User: The target is a flavodoxin from Thermotogae: MKIGIIAYSKTGNTLYVAEKLRDRLISAGKEASVIRLRSETPDLERYEGLIFCSPVNGGAPADPMKSYLAKMKSLQGKKVALMATGLFPASMGRKQTLKYMKSICKDKGAEIVGQGSVGWWSFGREKKIEKLVEDLSSFFL

The starting design is an 80-residue minibinder: NPLLKEIKDHMSKLFENKKVFEEYFKKVEKKVKKAEKVIKDDDALVEAMAKIIVSELKKALKNGKIGEDEYKNIMSQMLQ

A model of the two together, with the target as the first chain:
Amino acid sequence: MKIGIIAYSKTGNTLYVAEKLRDRLISAGKEASVIRLRSETPDLERYEGLIFCSPVNGGAPADPMKSYLAKMKSLQGKKVALMATGLFPASMGRKQTLKYMKSICKDKGAEIVGQGSVGWWSFGREKKIEKLVEDLSSFFL
Amino acid sequence: NPLLKEIKDHMSKLFENKKVFEEYFKKVEKKVKKAEKVIKDDDALVEAMAKIIVSELKKALKNGKIGEDEYKNIMSQMLQ
């Protein structure tokens, strides 16, 4: 299975988690790549699995990810997981962001296999990131 | 509280006036210290800290210590 990890990251927090996801999948024998949303429009056809990773922006994904999701073609036949990062607790935007991303991907025909998030302002942040990475990667093993 | 230190360092960069920030964050620190005595669960404490941070920011706006545009910018940066 080829897995594409599509990430937007402004401060590096989202990218840090996305790279750990890639490394975990590779260590488990999967072909995985991180694709940063910059000026590129990545071709998703080659990926059977996808992980969309974004920071929150007021209860939605960051604008570049929001625009990218809106412009995507069909996700039919794709297994999709969703990941969000934010500074604040999950009740203050991360849950809404995951719901937003999930809704768009489902409308485009994706099989949603999982989702998760991490708050950067949390005790034991690294352990929470490790658990998030383990949980999300498990859906593609 | 090392997490409160991390939050302080981040937020100090968002305020236009350093004296206003120091006054604001002293109030946050005082209330967080009180919450630490009562709340032992780490995740519950982070929730309380977030509420204190937002509440004190709203007070700073109401009391004229920061303007509407500065308040909106700080809130926008924190909700990322």

Where does it sit on the target?

Advisor: Mainly on two target loops, one carrying Leu87, Phe88, Pro89, Ser91 and Met92, the other Trp121, Ser122 and Phe123. The binder covers this largely hydrophobic patch with helices 1, 3 and 4, while its Glu6 and Asp43 form salt bridges with the target's Arg125 and Lys128, respectively. All structures and binding effects here are computed, not measured.

User: Is binding to the target worse or better with p.Tyr24Phe?

Advisor: Neither; predicted binding is about unchanged. The edit removes a hydroxyl in binder helix 2, where neither ring makes lasting contact with the target. The starting design remains the running best.

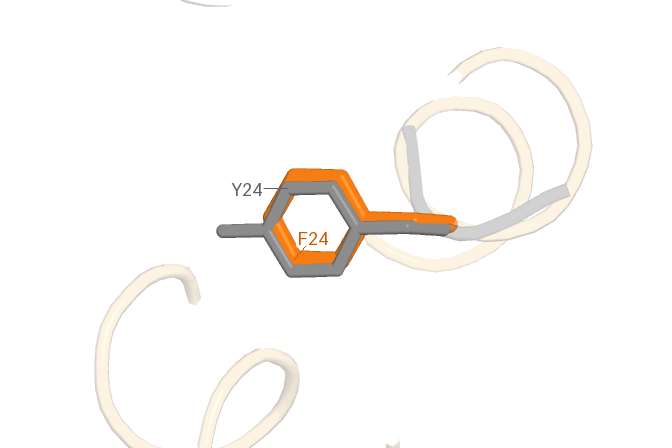
The p.Tyr24Phe edit, with the old side chain gray and the new one orange; target residues, otherwise blue, are too distant to appear. Dashes in these pictures mark polar contacts in a single prediction; some don't hold up in repeat predictions, and the text doesn't count them.

User: Weaker or stronger: the binder with p.Ile7Arg?

Advisor: Weaker, in the prediction. Ile7, in binder helix 1, rests against target Trp121. Arginine keeps that contact and reaches target Leu87, and other binder residues gain contacts with Trp121. However, the binder's His10 leaves that ring and its Glu6 loses the salt bridge. A long, charged side chain may unsettle its neighbours here.

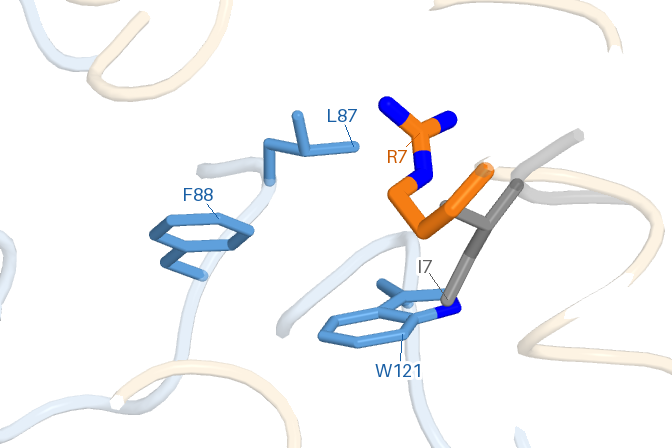
The p.Ile7Arg edit beside target Leu87, Phe88 and Trp121.

User: Does p.Leu3Phe tend to improve or spoil binding?

Advisor: It is predicted to spoil it badly. Leu3, in binder helix 1, fits against target Trp121, Ser122 and Phe123. With phenylalanine, the binder cannot be placed reliably, so the new contacts are unknown. The rigid ring may be too bulky for that space.

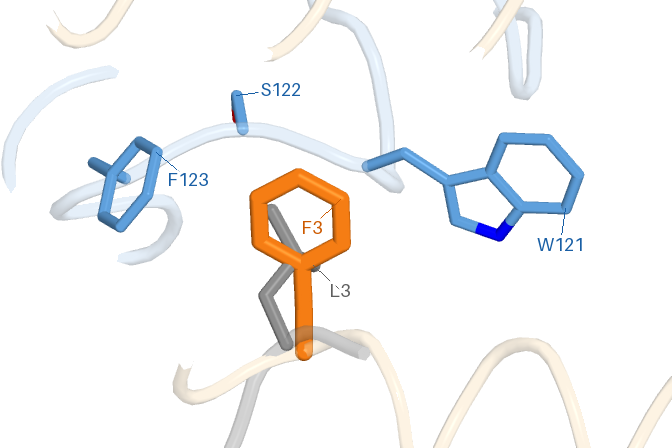
The p.Leu3Phe edit with target Trp121, Ser122 and Phe123.

User: Would the binder hold the target more firmly with p.Glu6Asp, p.Ile7Leu and p.Glu47Leu together?

Advisor: No, it is expected to hold far less firmly, and no dependable binding position emerges. In binder helix 1, the edits shorten the acid that pairs with target Arg125 and reshape the side chain on target Trp121. In helix 3, they replace Glu47, which lies against target Pro89 and hydrogen-bonds to Ser91, a bond leucine's side chain cannot make. Any of these could be responsible.

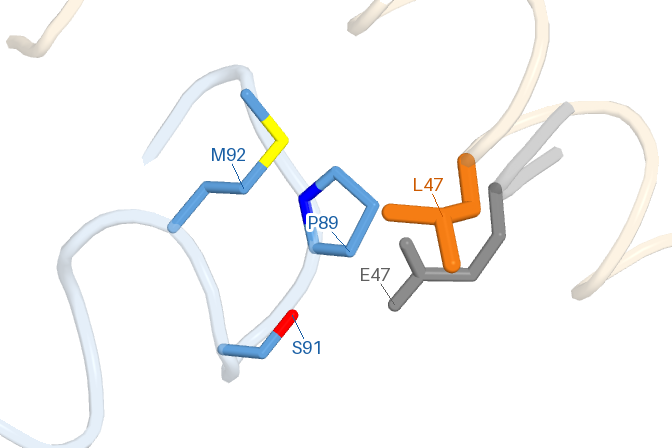
The p.Glu47Leu edit near target Pro89, Ser91 and Met92.

User: Is binding worse or better with p.Val54Ile?

Advisor: Better, as modelled. Val54, in binder helix 3, only grazes target Phe88 and Met92, whereas isoleucine settles against Phe88. Its extra carbon probably closes a small hydrophobic gap. This variant becomes the running best, so Ile54 carries forward.

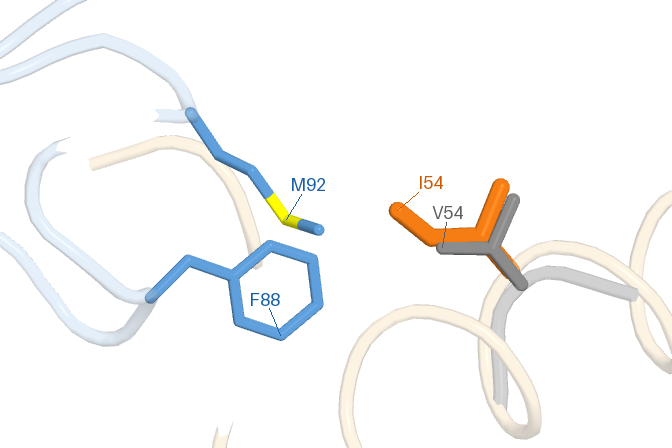
The p.Val54Ile edit beside target Phe88 and Met92.

User: Weaker or stronger: the running best with p.Leu79Val?

Advisor: Predicted binding is weaker. Leu79, in binder helix 4, leans on target Phe88 and shares a backbone hydrogen bond with target Gly58. Valine merely brushes the target's Val56, Gly58 and Met92. Binder Ala50 also loses target Pro89, and binder Ile54 loses Phe88. A shorter side chain that branches near the backbone may seat this helix end poorly.

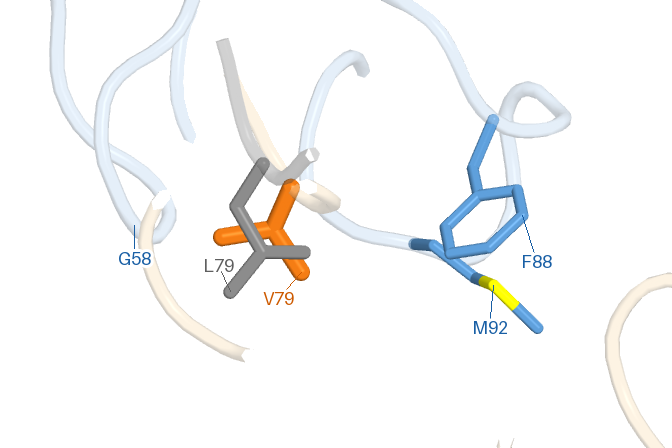
The p.Leu79Val edit with target Gly58, Phe88 and Met92.

User: Does p.Met78Ala improve or spoil binding?

Advisor: It is expected to spoil it. In the running best, Met78 of helix 4 lies against target Phe88 and Trp121. Alanine hardly reaches them, and the binder's Ala50 and Ile54 come away from target Met92 and Phe88, respectively. Methionine's long, flexible side chain seems to fill space by the rings that a methyl group leaves empty.

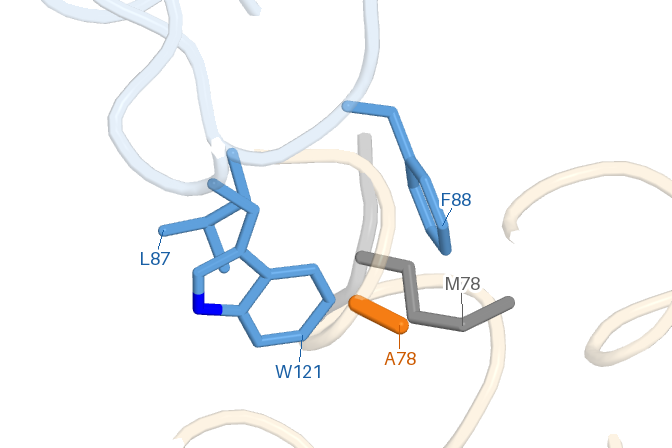
The p.Met78Ala edit near target Leu87, Phe88 and Trp121.

User: Would p.His10Phe, p.Lys33Glu and p.Val46Glu together give a firmer hold?

Advisor: No, the computed hold is about as firm as before. In binder helix 1, Phe10 meets target Leu87 and Trp121 as histidine does, and position 33 in helix 2 has no stable target contact either way. In helix 3, Glu46 keeps valine's contact with target Phe123, hydrogen-bonds to that residue's backbone, touches target Ser122 and forms a salt bridge with target Lys128. The cost of burying a charge, or the other edits, may offset these gains. None of the edits carries forward.

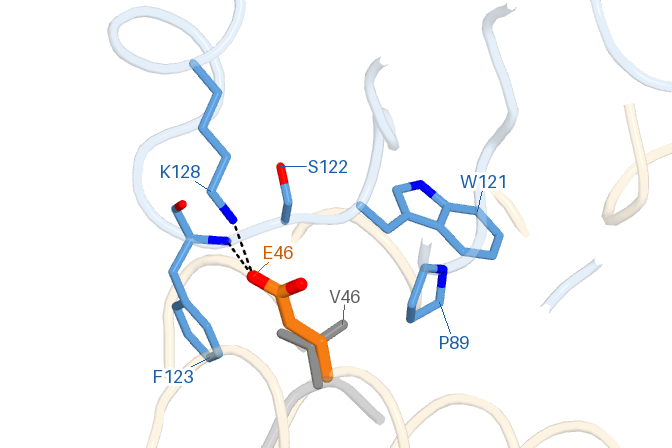
The p.Val46Glu edit with target Ser122, Phe123 and Lys128.

User: Is binding worse or better with p.Ile7Leu alone?

Advisor: Worse, by prediction. Leucine still touches target Trp121, and the binder's Leu3, Val46 and Met49 gain contacts with that residue. But binder His10 loses Trp121, as it does with arginine at position 7, and binder Leu45 loses target Phe123. Leucine and isoleucine are the same size, so shape appears to matter here.

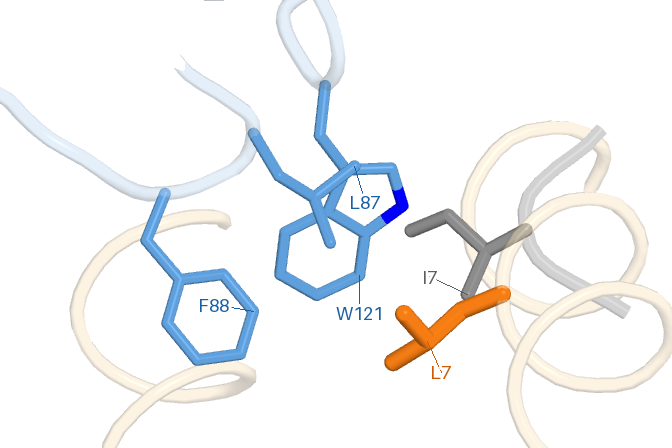
The p.Ile7Leu edit beside target Leu87, Phe88 and Trp121.

User: Weaker or stronger: the variant with p.Ile7Tyr, p.Glu47Trp and p.Met78Tyr?

Advisor: Far weaker in the prediction, which yields no trustworthy arrangement of the complex. Large aromatics replace the binder residues that meet target Trp121 from helix 1, Pro89 and Ser91 from helix 3, and Phe88 and Trp121 from helix 4. Crowding is plausible, but no single edit can be blamed.

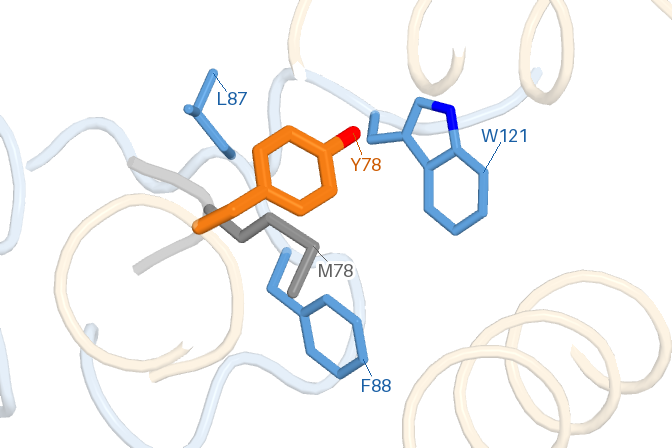
The p.Met78Tyr edit with target Leu87, Phe88 and Trp121.

User: Does p.Gln80Phe tend to help binding or spoil it?

Advisor: It tends to spoil it, as modelled. Gln80, the binder's last residue, makes a backbone-to-backbone hydrogen bond with target Leu87. Phenylalanine lies against target Val56 and Asn57 instead. The ring may draw the tail away, trading that bond for less useful packing.

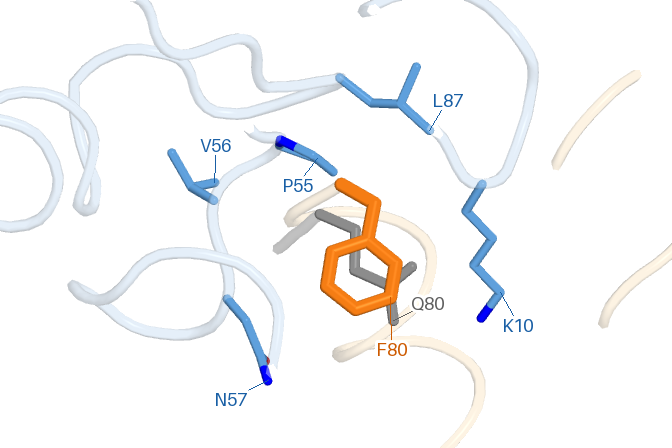
The p.Gln80Phe edit near target Val56, Asn57 and Leu87.

User: With p.Leu3Thr, p.Glu47Asp and p.Ala50Ser, would the binder hold on more firmly?

Advisor: No, far less firmly, according to the prediction. Binder Thr3 makes a backbone hydrogen bond to target Trp121 but gives up leucine's packing on that loop, which binder Pro2 takes over. In helix 3, the shorter Asp47 loses the hydrogen bond to target Ser91, while Ser50 keeps target Phe88 and Met92 but loses Pro89. Binder His10 also leaves Trp121, and Gln80 loses its bond to target Leu87. Shorter or more polar side chains may cover the patch poorly, though their effects cannot be separated.

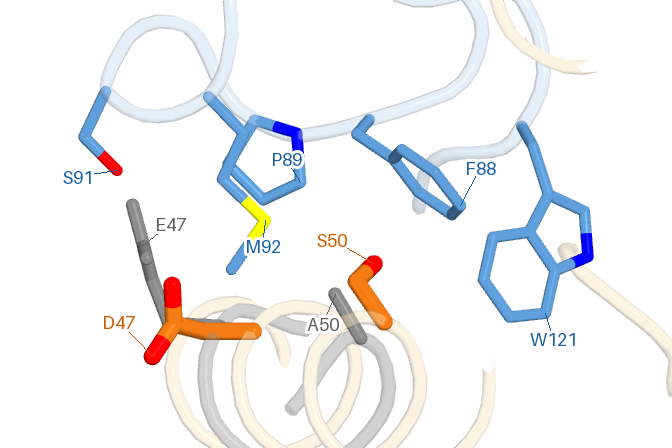
The p.Ala50Ser and p.Glu47Asp edits with target Phe88, Pro89, Ser91 and Met92.

User: Is binding worse or better with p.Glu6Tyr?

Advisor: Predicted binding is much worse, and the binder's placement becomes uncertain. Tyrosine lacks the negative charge that pairs binder Glu6 with target Arg125. Losing that salt bridge is a likely cause, although this variant cannot distinguish lost charge from added bulk.

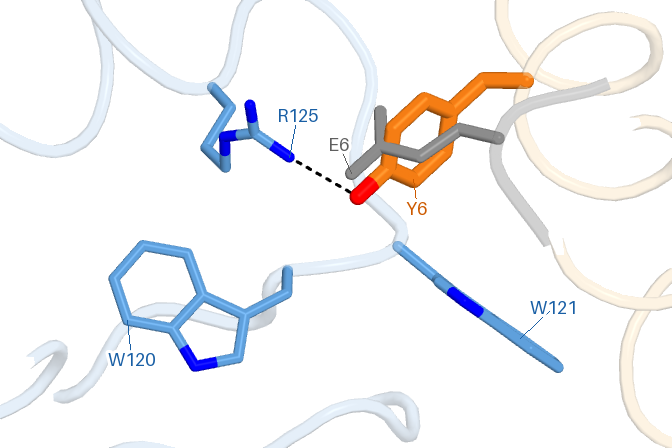
The p.Glu6Tyr edit beside target Trp120, Trp121 and Arg125.

User: Weaker or stronger: the binder with p.Leu3Ile?

Advisor: Neither, as computed, so the running best keeps Leu3. Isoleucine nestles against target Trp121, Ser122 and Phe123 just as leucine does. Given the phenylalanine result, this position seems to want a medium-sized aliphatic side chain, with some freedom in branching.

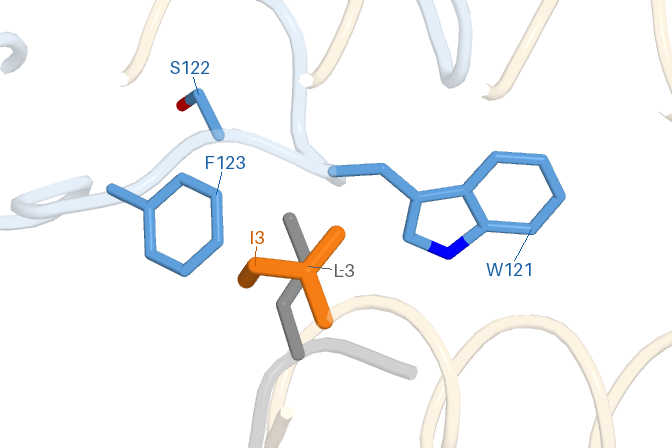
The p.Leu3Ile edit with target Trp121, Ser122 and Phe123.

User: Does p.Leu79Gln improve or spoil binding?

Advisor: It is predicted to improve it greatly. Glutamine keeps leucine's backbone hydrogen bond with target Gly58 and its contact with target Phe88, unlike valine. The contacts therefore do not explain the gain. This variant, with Ile54 and Gln79, becomes the running best.

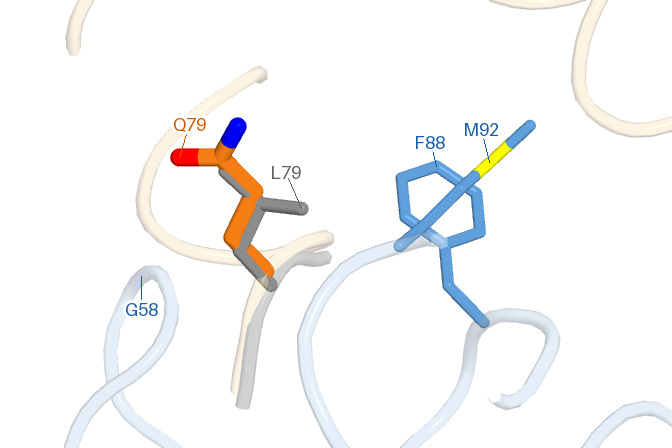
The p.Leu79Gln edit near target Gly58, Phe88 and Met92.

User: Would the hold be firmer with p.Val46Asp, p.Asn63Asp and p.Gln79Leu?

Advisor: Yes, the predicted hold is firmer, and this variant becomes the running best. Where binder Val46 simply rests on target Phe123, aspartate hydrogen-bonds to the target's Ser122 and Phe123 backbone and forms a salt bridge with its Lys128. Binder position 63, also in helix 3, has no lasting target contact before or after, and the restored Leu79 keeps target Gly58 and Phe88.

Elsewhere, binder Met11 and Met49 gain target Trp121, binder Glu36 replaces Asn1 on target Phe123, and binder Lys51 leaves target Met92. Asp46's polar contacts are a plausible explanation, but no variant isolates that edit, and similar contacts from Glu46 bring no net gain in a different combination.

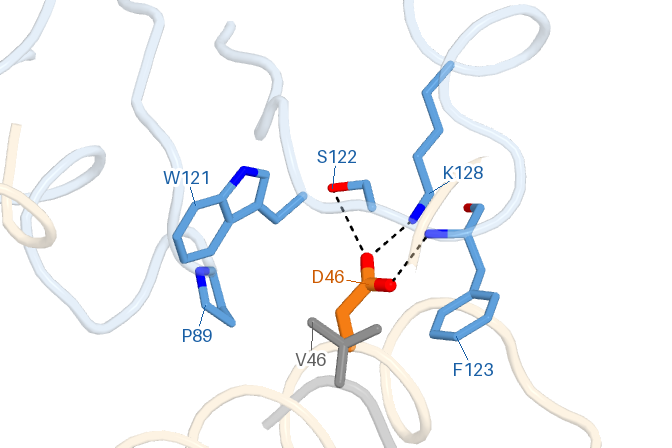
The p.Val46Asp edit with target Ser122, Phe123 and Lys128.

User: Is binding worse or better with p.Glu6Ser?

Advisor: Much worse, as modelled. Serine is short and uncharged, and the salt bridge to target Arg125 disappears with no stable contact replacing it. Since small serine and large tyrosine both fare badly, the missing charge pair is the likelier cause.

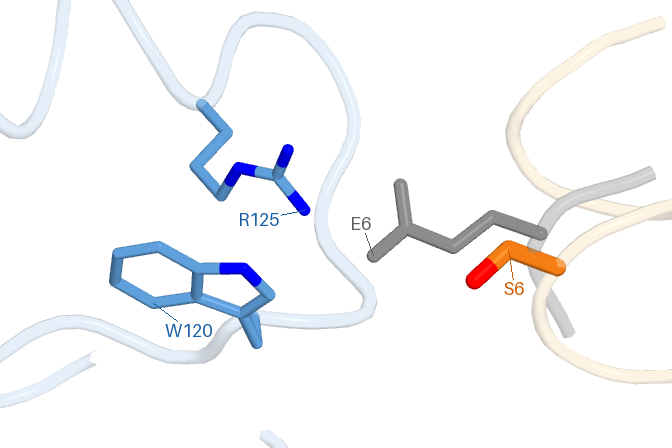
The p.Glu6Ser edit beside target Trp120 and Arg125.

User: Which design is best overall?

Advisor: The one that differs from the start by p.Val46Asp, p.Val54Ile and p.Asn63Asp. It is predicted to bind far better than the starting design, with a confidently modelled interface.

Its sequence is: NPLLKEIKDHMSKLFENKKVFEEYFKKVEKKVKKAEKVIKDDDALDEAMAKIIISELKKALKDGKIGEDEYKNIMSQMLQ

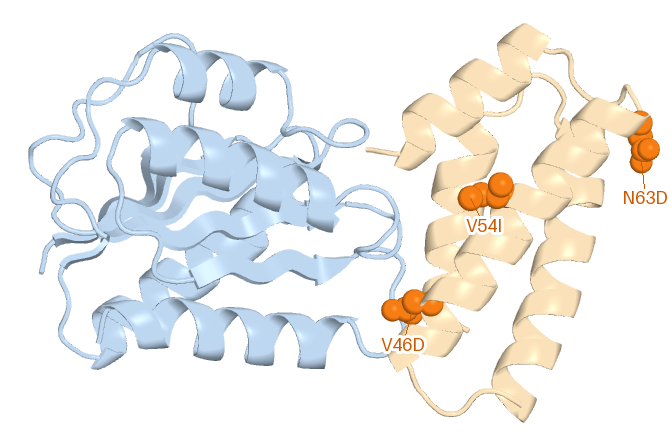
The whole final complex, with the target pale blue, the binder pale orange and the side chains that differ from the start as orange spheres.

User: What does this target want from a binder?

Advisor: The predictions favor closely fitted, mostly aliphatic packing around the target's Phe88, Trp121 and Phe123. On the binder, that means leucine or isoleucine at 3, isoleucine at 7 and 54, and methionine at 78. They also favor a tail that keeps its backbone hydrogen bonds to target Gly58 and Leu87, with glutamine at 80 and leucine or glutamine at 79. Glutamine does much better at 79 in the direct comparison, but is untested alongside Asp46 and Asp63.

Around that core, they favor acids facing the target's positive charges, most clearly binder Glu6 opposite target Arg125. Binder Asp46 near target Lys128 and binder Glu47 near target Ser91 also look useful, though that evidence comes only from combined edits. They disfavor removing the charge at binder position 6, placing phenylalanine at 3 or 80, reshaping or charging position 7, and shortening the side chains at 78 or 79.